The target is a response regulator from Azospirillum, possibly a single domain of that protein.

Target sequence: MSTVMVVEHDAVLRARMADALRKAGFDVEEVAGGQAALARLNEGVCPALILLGLNLQDPGMNGWEFRAALLQDPDLAHMPVCVVIDAGTEEETAERLCAAGVLRHPVKDAQLVRMAHRCAGHAAPDDDGA

Starting minibinder sequence: SLERKVYIFEKVFDKIKKAVKKYEKGITLDYKILPPKPKNGNEDLIIFVVDFYNKSTGSKGKLTMTFIDDKLEVVSYNGISEKIKEIIEKVLKQ

Computed backbone of the complex, before any changes:
Amino acid sequence: MSTVMVVEHDAVLRARMADALRKAGFDVEEVAGGQAALARLNEGVCPALILLGLNLQDPGMNGWEFRAALLQDPDLAHMPVCVVIDAGTEEETAERLCAAGVLRHPVKDAQLVRMAHRCAGHAAPDDDGA
Amino acid sequence: SLERKVYIFEKVFDKIKKAVKKYEKGITLDYKILPPKPKNGNEDLIIFVVDFYNKSTGSKGKLTMTFIDDKLEVVSYNGISEKIKEIIEKVLKQ
């Protein structure tokens, strides 16, 4: 049973992504901002994958700052992160965040679920009994 | 190199600071580099964060930048007015 942490400030989009992942069998931790996400991780939430919306509008810690904070912490630096970008973000930019995967809005549920299985695959890949 | 990227950023920061302070008196700009201690020559991710603060109004803003293909680019604005965004983007064009 794998937990995906969804870090996204847009409540409608966050809920849609969480719903798609839950339907696919993931537990989901929904977080609206980078500072709150970091606080949950420091409290001991241990997701198999962090799904990060880079357009976070959190004045305390945006998505770029959050990713940098993860990379600086030896306990958190190894967590797989998949970044979700909008039209204003180049894919090459998102790849500089050492991401395990990149998705671009609009993201279809099937794309999201395939990426989650791939990025969290050490814990729960396509578990079809192979 | 990290040293060259920091020099480029600091030149751009100075231009931004001058232009923004000309528009809005009382605003303070400062910056930080993330991660604060690049080590082992690993420079894959270097993020520059510019904090804006107006002591008189309590207004706060944030500009986040990184290098993309050896060019310094903006990757995020938080709490920055449209006019200040325009000023920043004009500076970045020249």

All structures and effects described here are computed, and none rests on a binding measurement.

## Variant 1: positions 32 and 76

The binder mutations K32R and S76P weaken predicted binding relative to the starting design, the initial reference. Neither design adopts a reliable pose on the target, so contacts cannot explain the difference. Proline at 76 may disturb the fourth strand, since it lacks a backbone amide hydrogen. Both mutations are discarded.

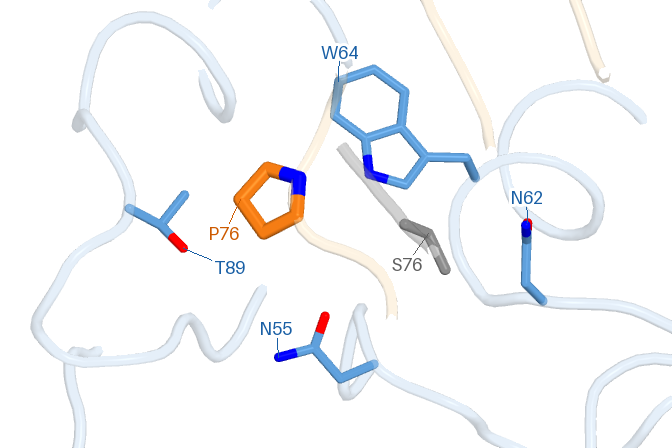
S76P near target Asn55, Asn62, Trp64 and Thr89, with the old side chain in gray, the new one in orange and target residues in blue. In every panel, a dashed line is a polar contact in that particular model; some don't hold up in repeat predictions, and the text doesn't count them.

## Variant 2: positions 45 and 78

With L45F and N78I, predicted affinity increases, and a defined pose emerges. Phe45, on the binder's second strand, rests against target Trp64, Arg67, Ala68, Leu71, Arg96 and Leu97, while Ile78, on the fourth, meets target Gln57. An aromatic ring plausibly suits this largely nonpolar patch, although the two contributions cannot be separated. This variant becomes the reference.

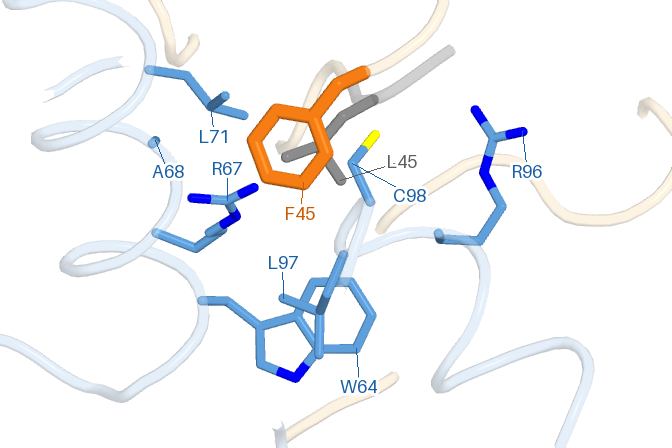
L45F among target Trp64, Arg67, Ala68, Leu71, Arg96 and Leu97.

## Variant 3: positions 2 and 70

L2E and D70G leave predicted affinity essentially unchanged. Neither position, in the binder's first helix and a loop respectively, makes lasting contact with the target before or after mutation. Binder Pro36 loses its packing on target Gln72, apparently at little cost. The reference stands.

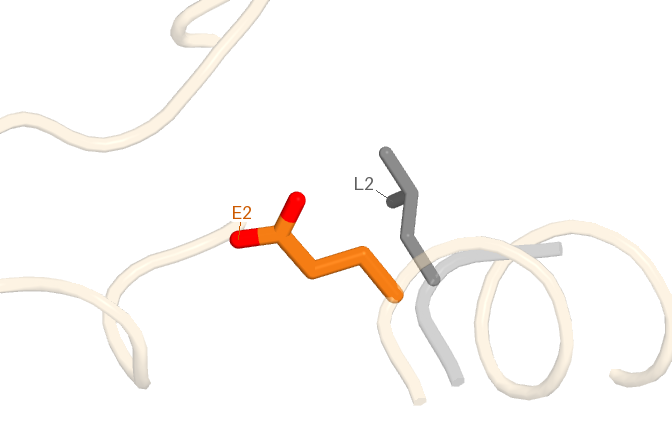
L2E, with no target residue close enough to be drawn.

## Variant 4: positions 39 and 45

Predicted binding is much weaker with K39Q and F45D, and the pose becomes uncertain. In the reference, binder Lys39 hydrogen-bonds from a loop to the backbone of target Gln72, and Phe45 covers the patch around target Trp64 and Leu97. Replacing the ring with a small carboxylate probably sacrifices packing and makes burial costly, though the lysine's loss may also contribute. Neither mutation is kept.

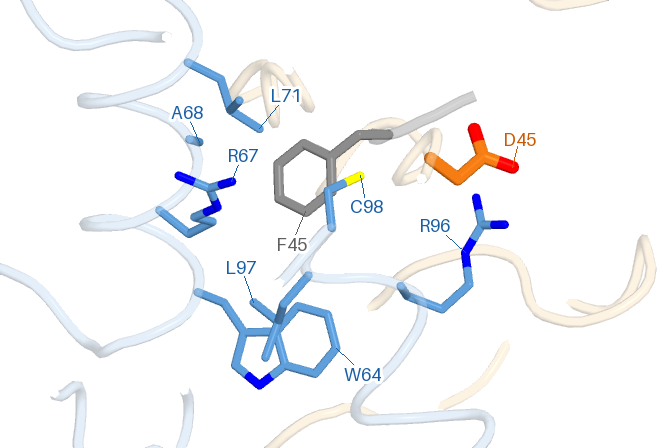
F45D, laid onto the earlier pose, with target Trp64, Ala68, Leu71, Arg96 and Leu97.

## Variant 5: positions 45 and 78

F45R with I78Q sharply decreases predicted affinity, again leaving no dependable pose. Both nonpolar residues introduced in variant 2 become polar. Arginine would bring a positive charge close to target Arg67 and Arg96, and glutamine may pack less well than isoleucine on target Gln57. The reference is retained.

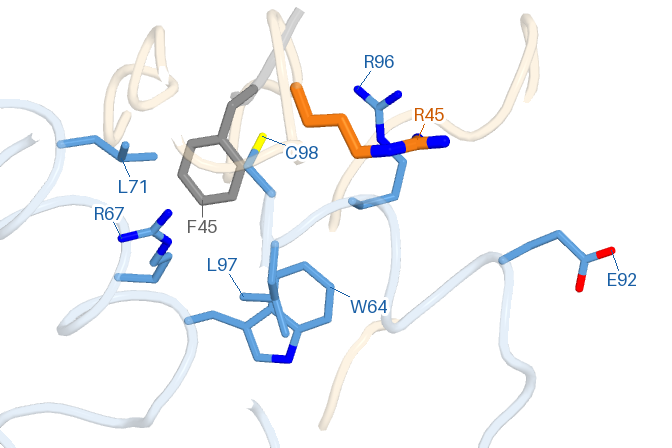
F45R, laid onto the earlier pose, with target Trp64, Arg67, Leu71, Arg96 and Leu97.

## Variant 6: position 76

S76D makes no appreciable difference to predicted binding. Binder Ser76 only grazes target Asn62, whereas aspartate forms a hydrogen bond with it. The new bond may simply replace those that both groups would make with water. The reference keeps its serine.

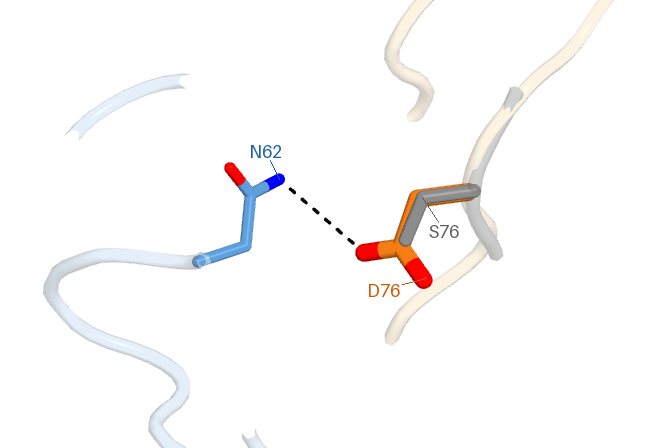
S76D beside target Asn62.

## Variant 7: positions 39 and 75

Combining K39I and V75N decreases predicted affinity, and the binder no longer docks reliably. Isoleucine cannot reproduce the hydrogen bond from binder Lys39 to the backbone of target Gln72. On the fourth strand, polar asparagine replaces a valine that packs against target Trp64. Either loss could be responsible, and both mutations are dropped.

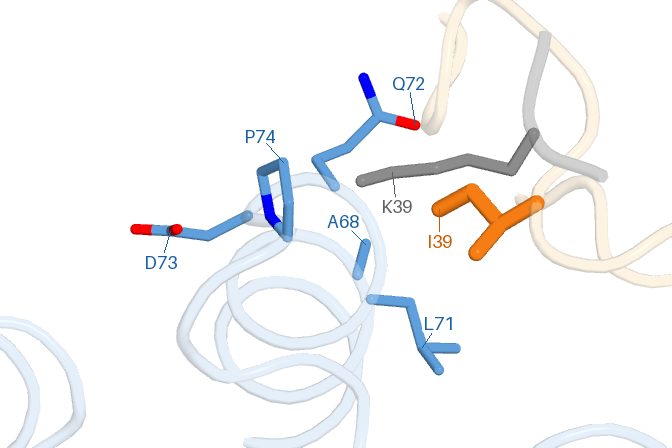
K39I near target Leu71, Gln72, Asp73 and Pro74.

## Variant 8: positions 12, 36 and 76

V12A, P36I and S76D together strengthen predicted binding, and the pose shifts. Where Pro36 on the binder's first strand lay against target Gln72, Ile36 packs on target Ala68 and Leu71. Binder Leu34 also reaches Ala68, and the backbone of binder Pro35 hydrogen-bonds to Gln72. In exchange, Phe45 leaves target Arg67 and Ala68, binder Asp44 loses a backbone hydrogen bond to target Arg96, and binder Asp51 approaches the like-charged target Glu65.

Helical position 12 makes no steady contact, and Asp76, neutral when tested alone, only brushes the target. The hydrophobic, strand-favoring isoleucine is therefore the likeliest cause, though it is not isolated. All three mutations enter the reference.

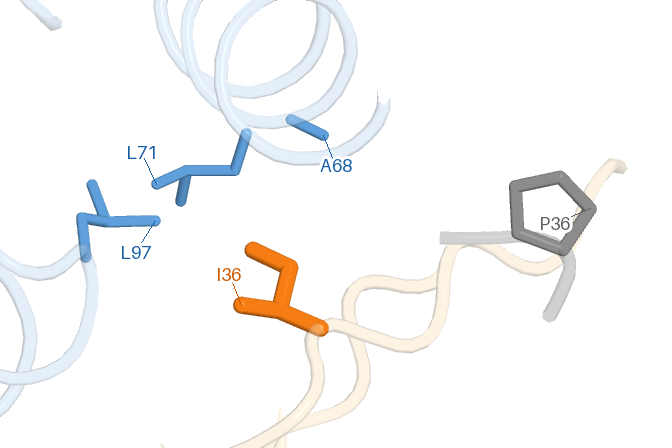
P36I with target Ala68, Leu71 and Leu97, the old binder laid onto the new pose.

## Variant 9: positions 45 and 68

Under F45Y and I68R, predicted affinity decreases greatly. Phe45 packs on target Thr93, Arg96 and Leu97, but Tyr45 lies against Leu71 in a shifted pose. On the binder's third strand, Ile68 lightly touches Thr93, whereas Arg68 sits near the similarly charged Arg96. Binder residues 36, 37 and 39 gain contacts around target Leu71 and Gln72, while Leu34 and Pro35 lose theirs. Charge repulsion and a poorly accommodated hydroxyl are both plausible causes. The pair is rejected.

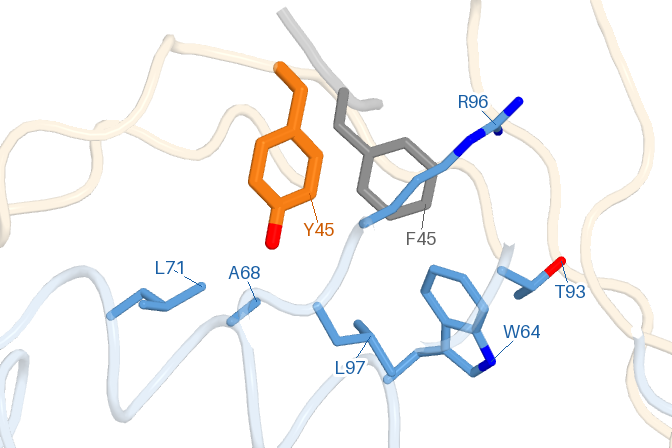
F45Y with target Trp64, Leu71, Thr93, Arg96 and Leu97.

## Variant 10: position 66

T66V alone increases predicted affinity. Thr66, on the binder's third strand, makes marginal contact with target Thr93, and valine lightly touches Trp64 as well. So small a change in contacts explains little, but exchanging a hydroxyl for a methyl may suit the edge of the nonpolar patch while preserving the branched shape. Val66 is carried forward.

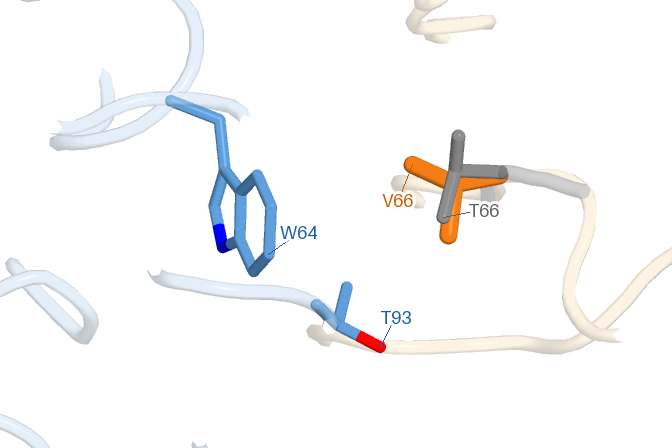
T66V beside target Trp64 and Thr93.

## Variant 11: positions 45, 77 and 78

The combination of F45W, Y77L and I78L makes predicted binding far weaker. Trp45 keeps the phenylalanine's contacts with target Trp64, Arg96 and Leu97 and adds Thr93. Leu78 likewise adds target Asp58 to the isoleucine's Gln57 and Pro59, while Leu77 loses the tyrosine's faint contact with Gln57. These contacts do not account for the decline, which might reflect a crowded indole or an altered fourth strand. The reference is unchanged.

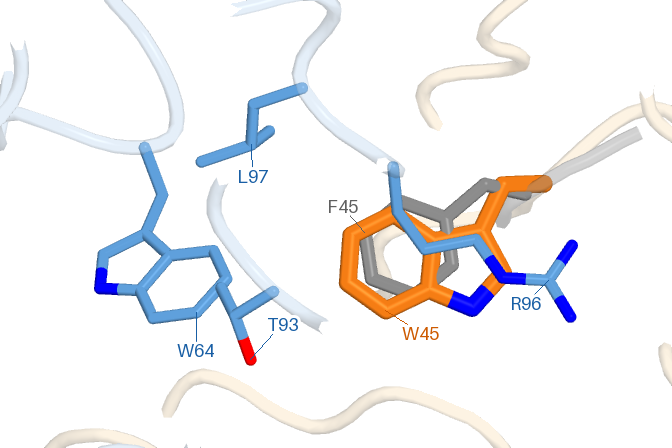
F45W against target Trp64, Thr93, Arg96 and Leu97.

## Variant 12: positions 62 and 64

K62Y and T64A, both on the binder's third strand, greatly decrease predicted affinity and produce a different pose. Binder Lys62 forms a salt bridge with target Glu65, hydrogen-bonds to the backbone of target Pro59 and packs on target Asn62. Tyrosine still meets Asn62 and bonds to the backbone of target Leu54, but has no charge to offer. Binder Ala64 retains the threonine's packing on target Trp64 without its hydrogen bond to Asn62. This polar network probably helps orient the binder, and both original residues stay.

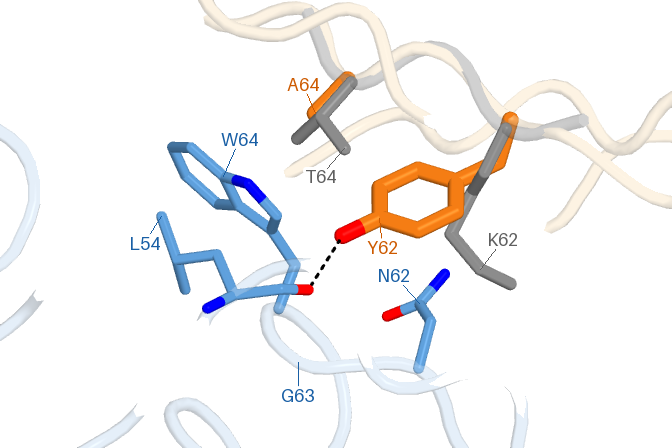
K62Y and T64A with target Leu54, Asn62 and Trp64, the old binder laid onto the new pose.

## Variant 13: positions 43 and 77

Predicted binding weakens with E43Y and Y77F. Glu43, in a binder loop, hydrogen-bonds through its backbone to target Arg96, whereas Tyr43 has no persistent contact. Phe77 grazes target Gln57 just as the tyrosine does. A change in loop placement, or the loss of a negative charge near Arg96, may be responsible. Neither mutation is adopted.

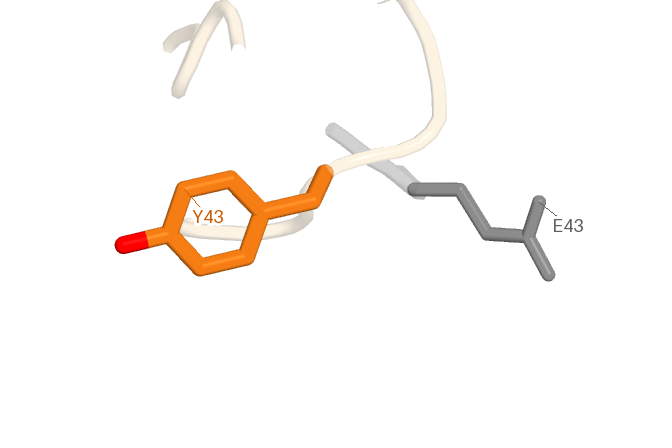
E43Y, the old binder laid onto the new pose, with no target residue close enough to be drawn.

## Variant 14: positions 36 and 45

I36M paired with F45Y brings a large decrease in predicted affinity. Met36 extends beyond target Ala68 and Leu71 to Arg67 and Leu97, but Tyr45 loses target Trp64 and Leu97 and retains only Arg96. Binder Val66 now packs on Trp64 and the backbone of binder Phe67 bonds to Arg96, while Ile78 leaves target Gln57. Tyr45 departs from Leu97 here as in variant 9, suggesting that its hydroxyl fits the nonpolar site poorly. The reference stands.

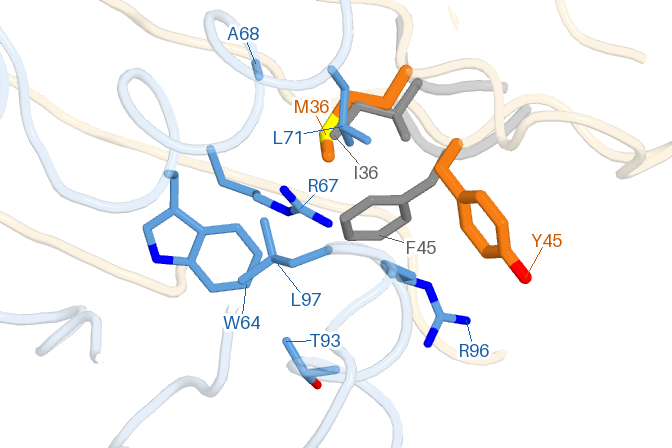
I36M and F45Y with target Trp64, Arg67, Ala68, Leu71, Arg96 and Leu97.

## Variant 15: positions 62 and 76

With K62E and D76F, predicted binding is much weaker and no reliable pose remains. Glutamate would place a negative charge where binder Lys62 pairs with target Glu65, and phenylalanine cannot make the hydrogen bond that binder Asp76 now forms with target Asn55. Together with variant 12, this points to a need for positive charge at 62, although neither variant tests that position alone. Both mutations are set aside.

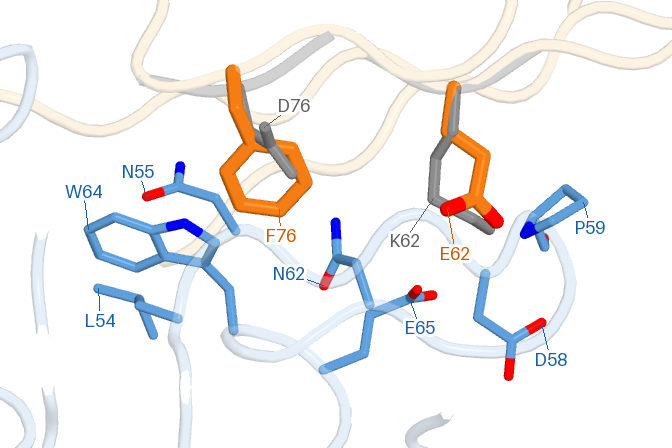
K62E and D76F, laid onto the earlier pose, with target Asn55, Pro59, Asn62 and Glu65.

## Variant 16: positions 36 and 75

Predicted affinity decreases steeply with I36L and V75P. Leu36 preserves the packing on target Ala68 and Leu71 and adds Gln72, and Pro75 meets target Trp64 as the valine does. The contacts thus offer no explanation. Both mutations remove β-branched residues from strands, and proline in particular may disrupt the sheet. Ile36 and Val75 remain.

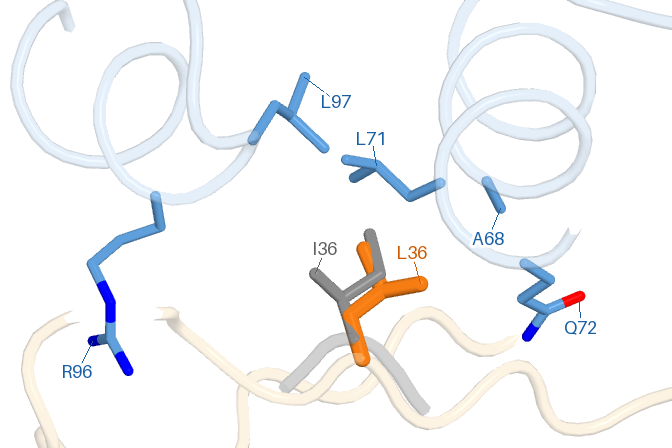
I36L near target Ala68, Leu71 and Gln72.

## Variant 17: positions 38 and 69

P38Q and D69K, both in binder loops, yield stronger predicted binding. Pro38 has no steady contact, whereas Gln38 packs on target Arg96 and hydrogen-bonds to both its side chain and its backbone, as an amide that can donate and accept is suited to do. Binder Lys32 gains packing on target Glu65, Ile36 on Leu97 and Phe45 on Thr93, while the bond from binder Pro35 to Gln72 disappears. Position 69 makes no lasting contact in either form, so glutamine is the more probable contributor, though an effect of the charge reversal is not excluded. This variant becomes the reference.

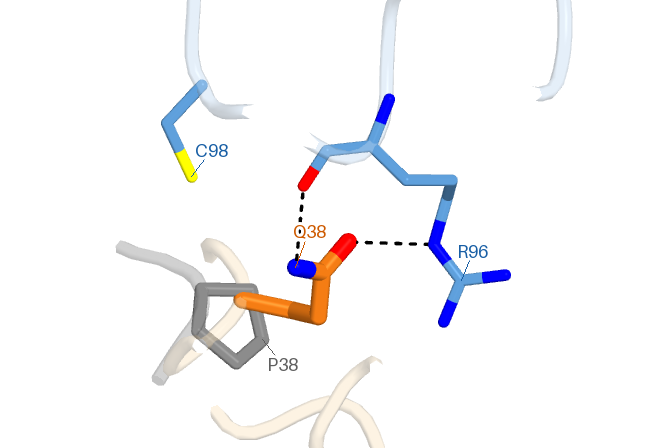
P38Q with target Arg96 and Cys98.

## Variant 18: position 47

I47M decreases predicted affinity. Both residues pack on target Trp64 from the binder's second strand, and binder Asp76 gains contact with that ring, but Ile36 loses target Leu97. The longer, more flexible methionine may unsettle the neighboring packing. The reference keeps Ile47.

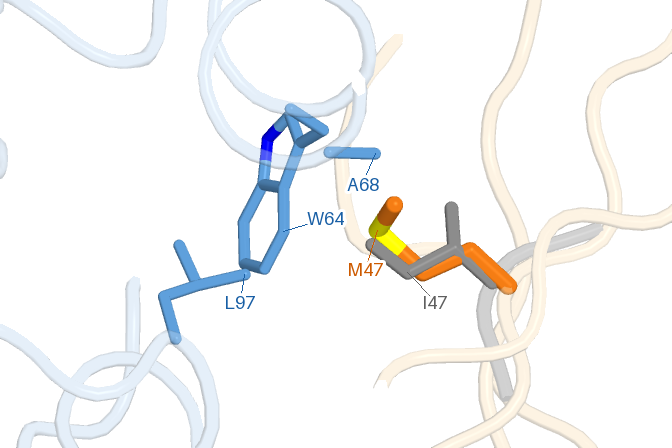
I47M with target Trp64, Ala68 and Leu97.

## The final design and the target's preferences

Variant 17 is the best design overall, with far stronger predicted binding than the start and a confidently modelled interface. It carries V12A, P36I, P38Q, L45F, T66V, D69K, S76D and N78I.

Final sequence: SLERKVYIFEKAFDKIKKAVKKYEKGITLDYKILPIKQKNGNEDFIIFVVDFYNKSTGSKGKLTMVFIKDKLEVVDYIGISEKIKEIIEKVLKQ

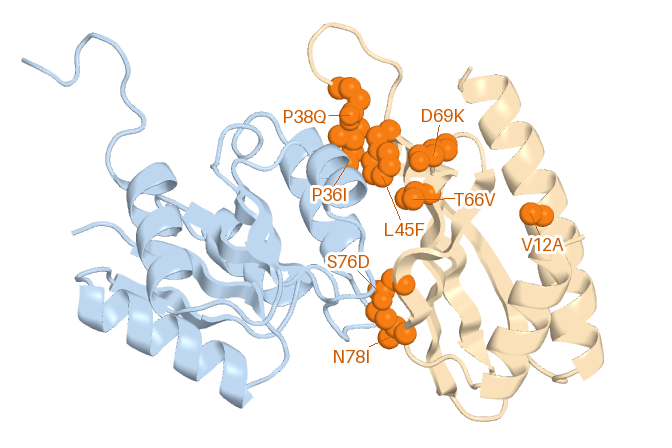
The final complex, with the target in pale blue, the binder in pale orange and side chains that differ from the start as orange spheres.

The predictions favor a hydrophobic sheet face laid over target Trp64, Ala68, Leu71 and Leu97. Binder Phe45 is central, flanked by the β-branched Ile36, Ile47 and Val75, with Leu34 and Val66 alongside and Ile78 on target Gln57 and Pro59. Around this core, they favor complementary polar groups: binder Lys32 and Lys62 pairing with target Glu65, Thr64 bonding to target Asn62, and Gln38 engaging target Arg96. Binder Asp51 remains close to Glu65, a possible repulsion that no variant tests.

The predictions disfavor charged residues, tyrosine or tryptophan at binder position 45, loss of the positive charge at 62, arginine at 68, methionine at 47, and proline at 75 or 76. Most of these preferences are inferred from combined mutations, and only Val66 and Ile47 are shown to be preferable by single substitutions. Additional contacts alone do not ensure stronger predicted binding; the chemistry and shape of each side chain appear to matter more.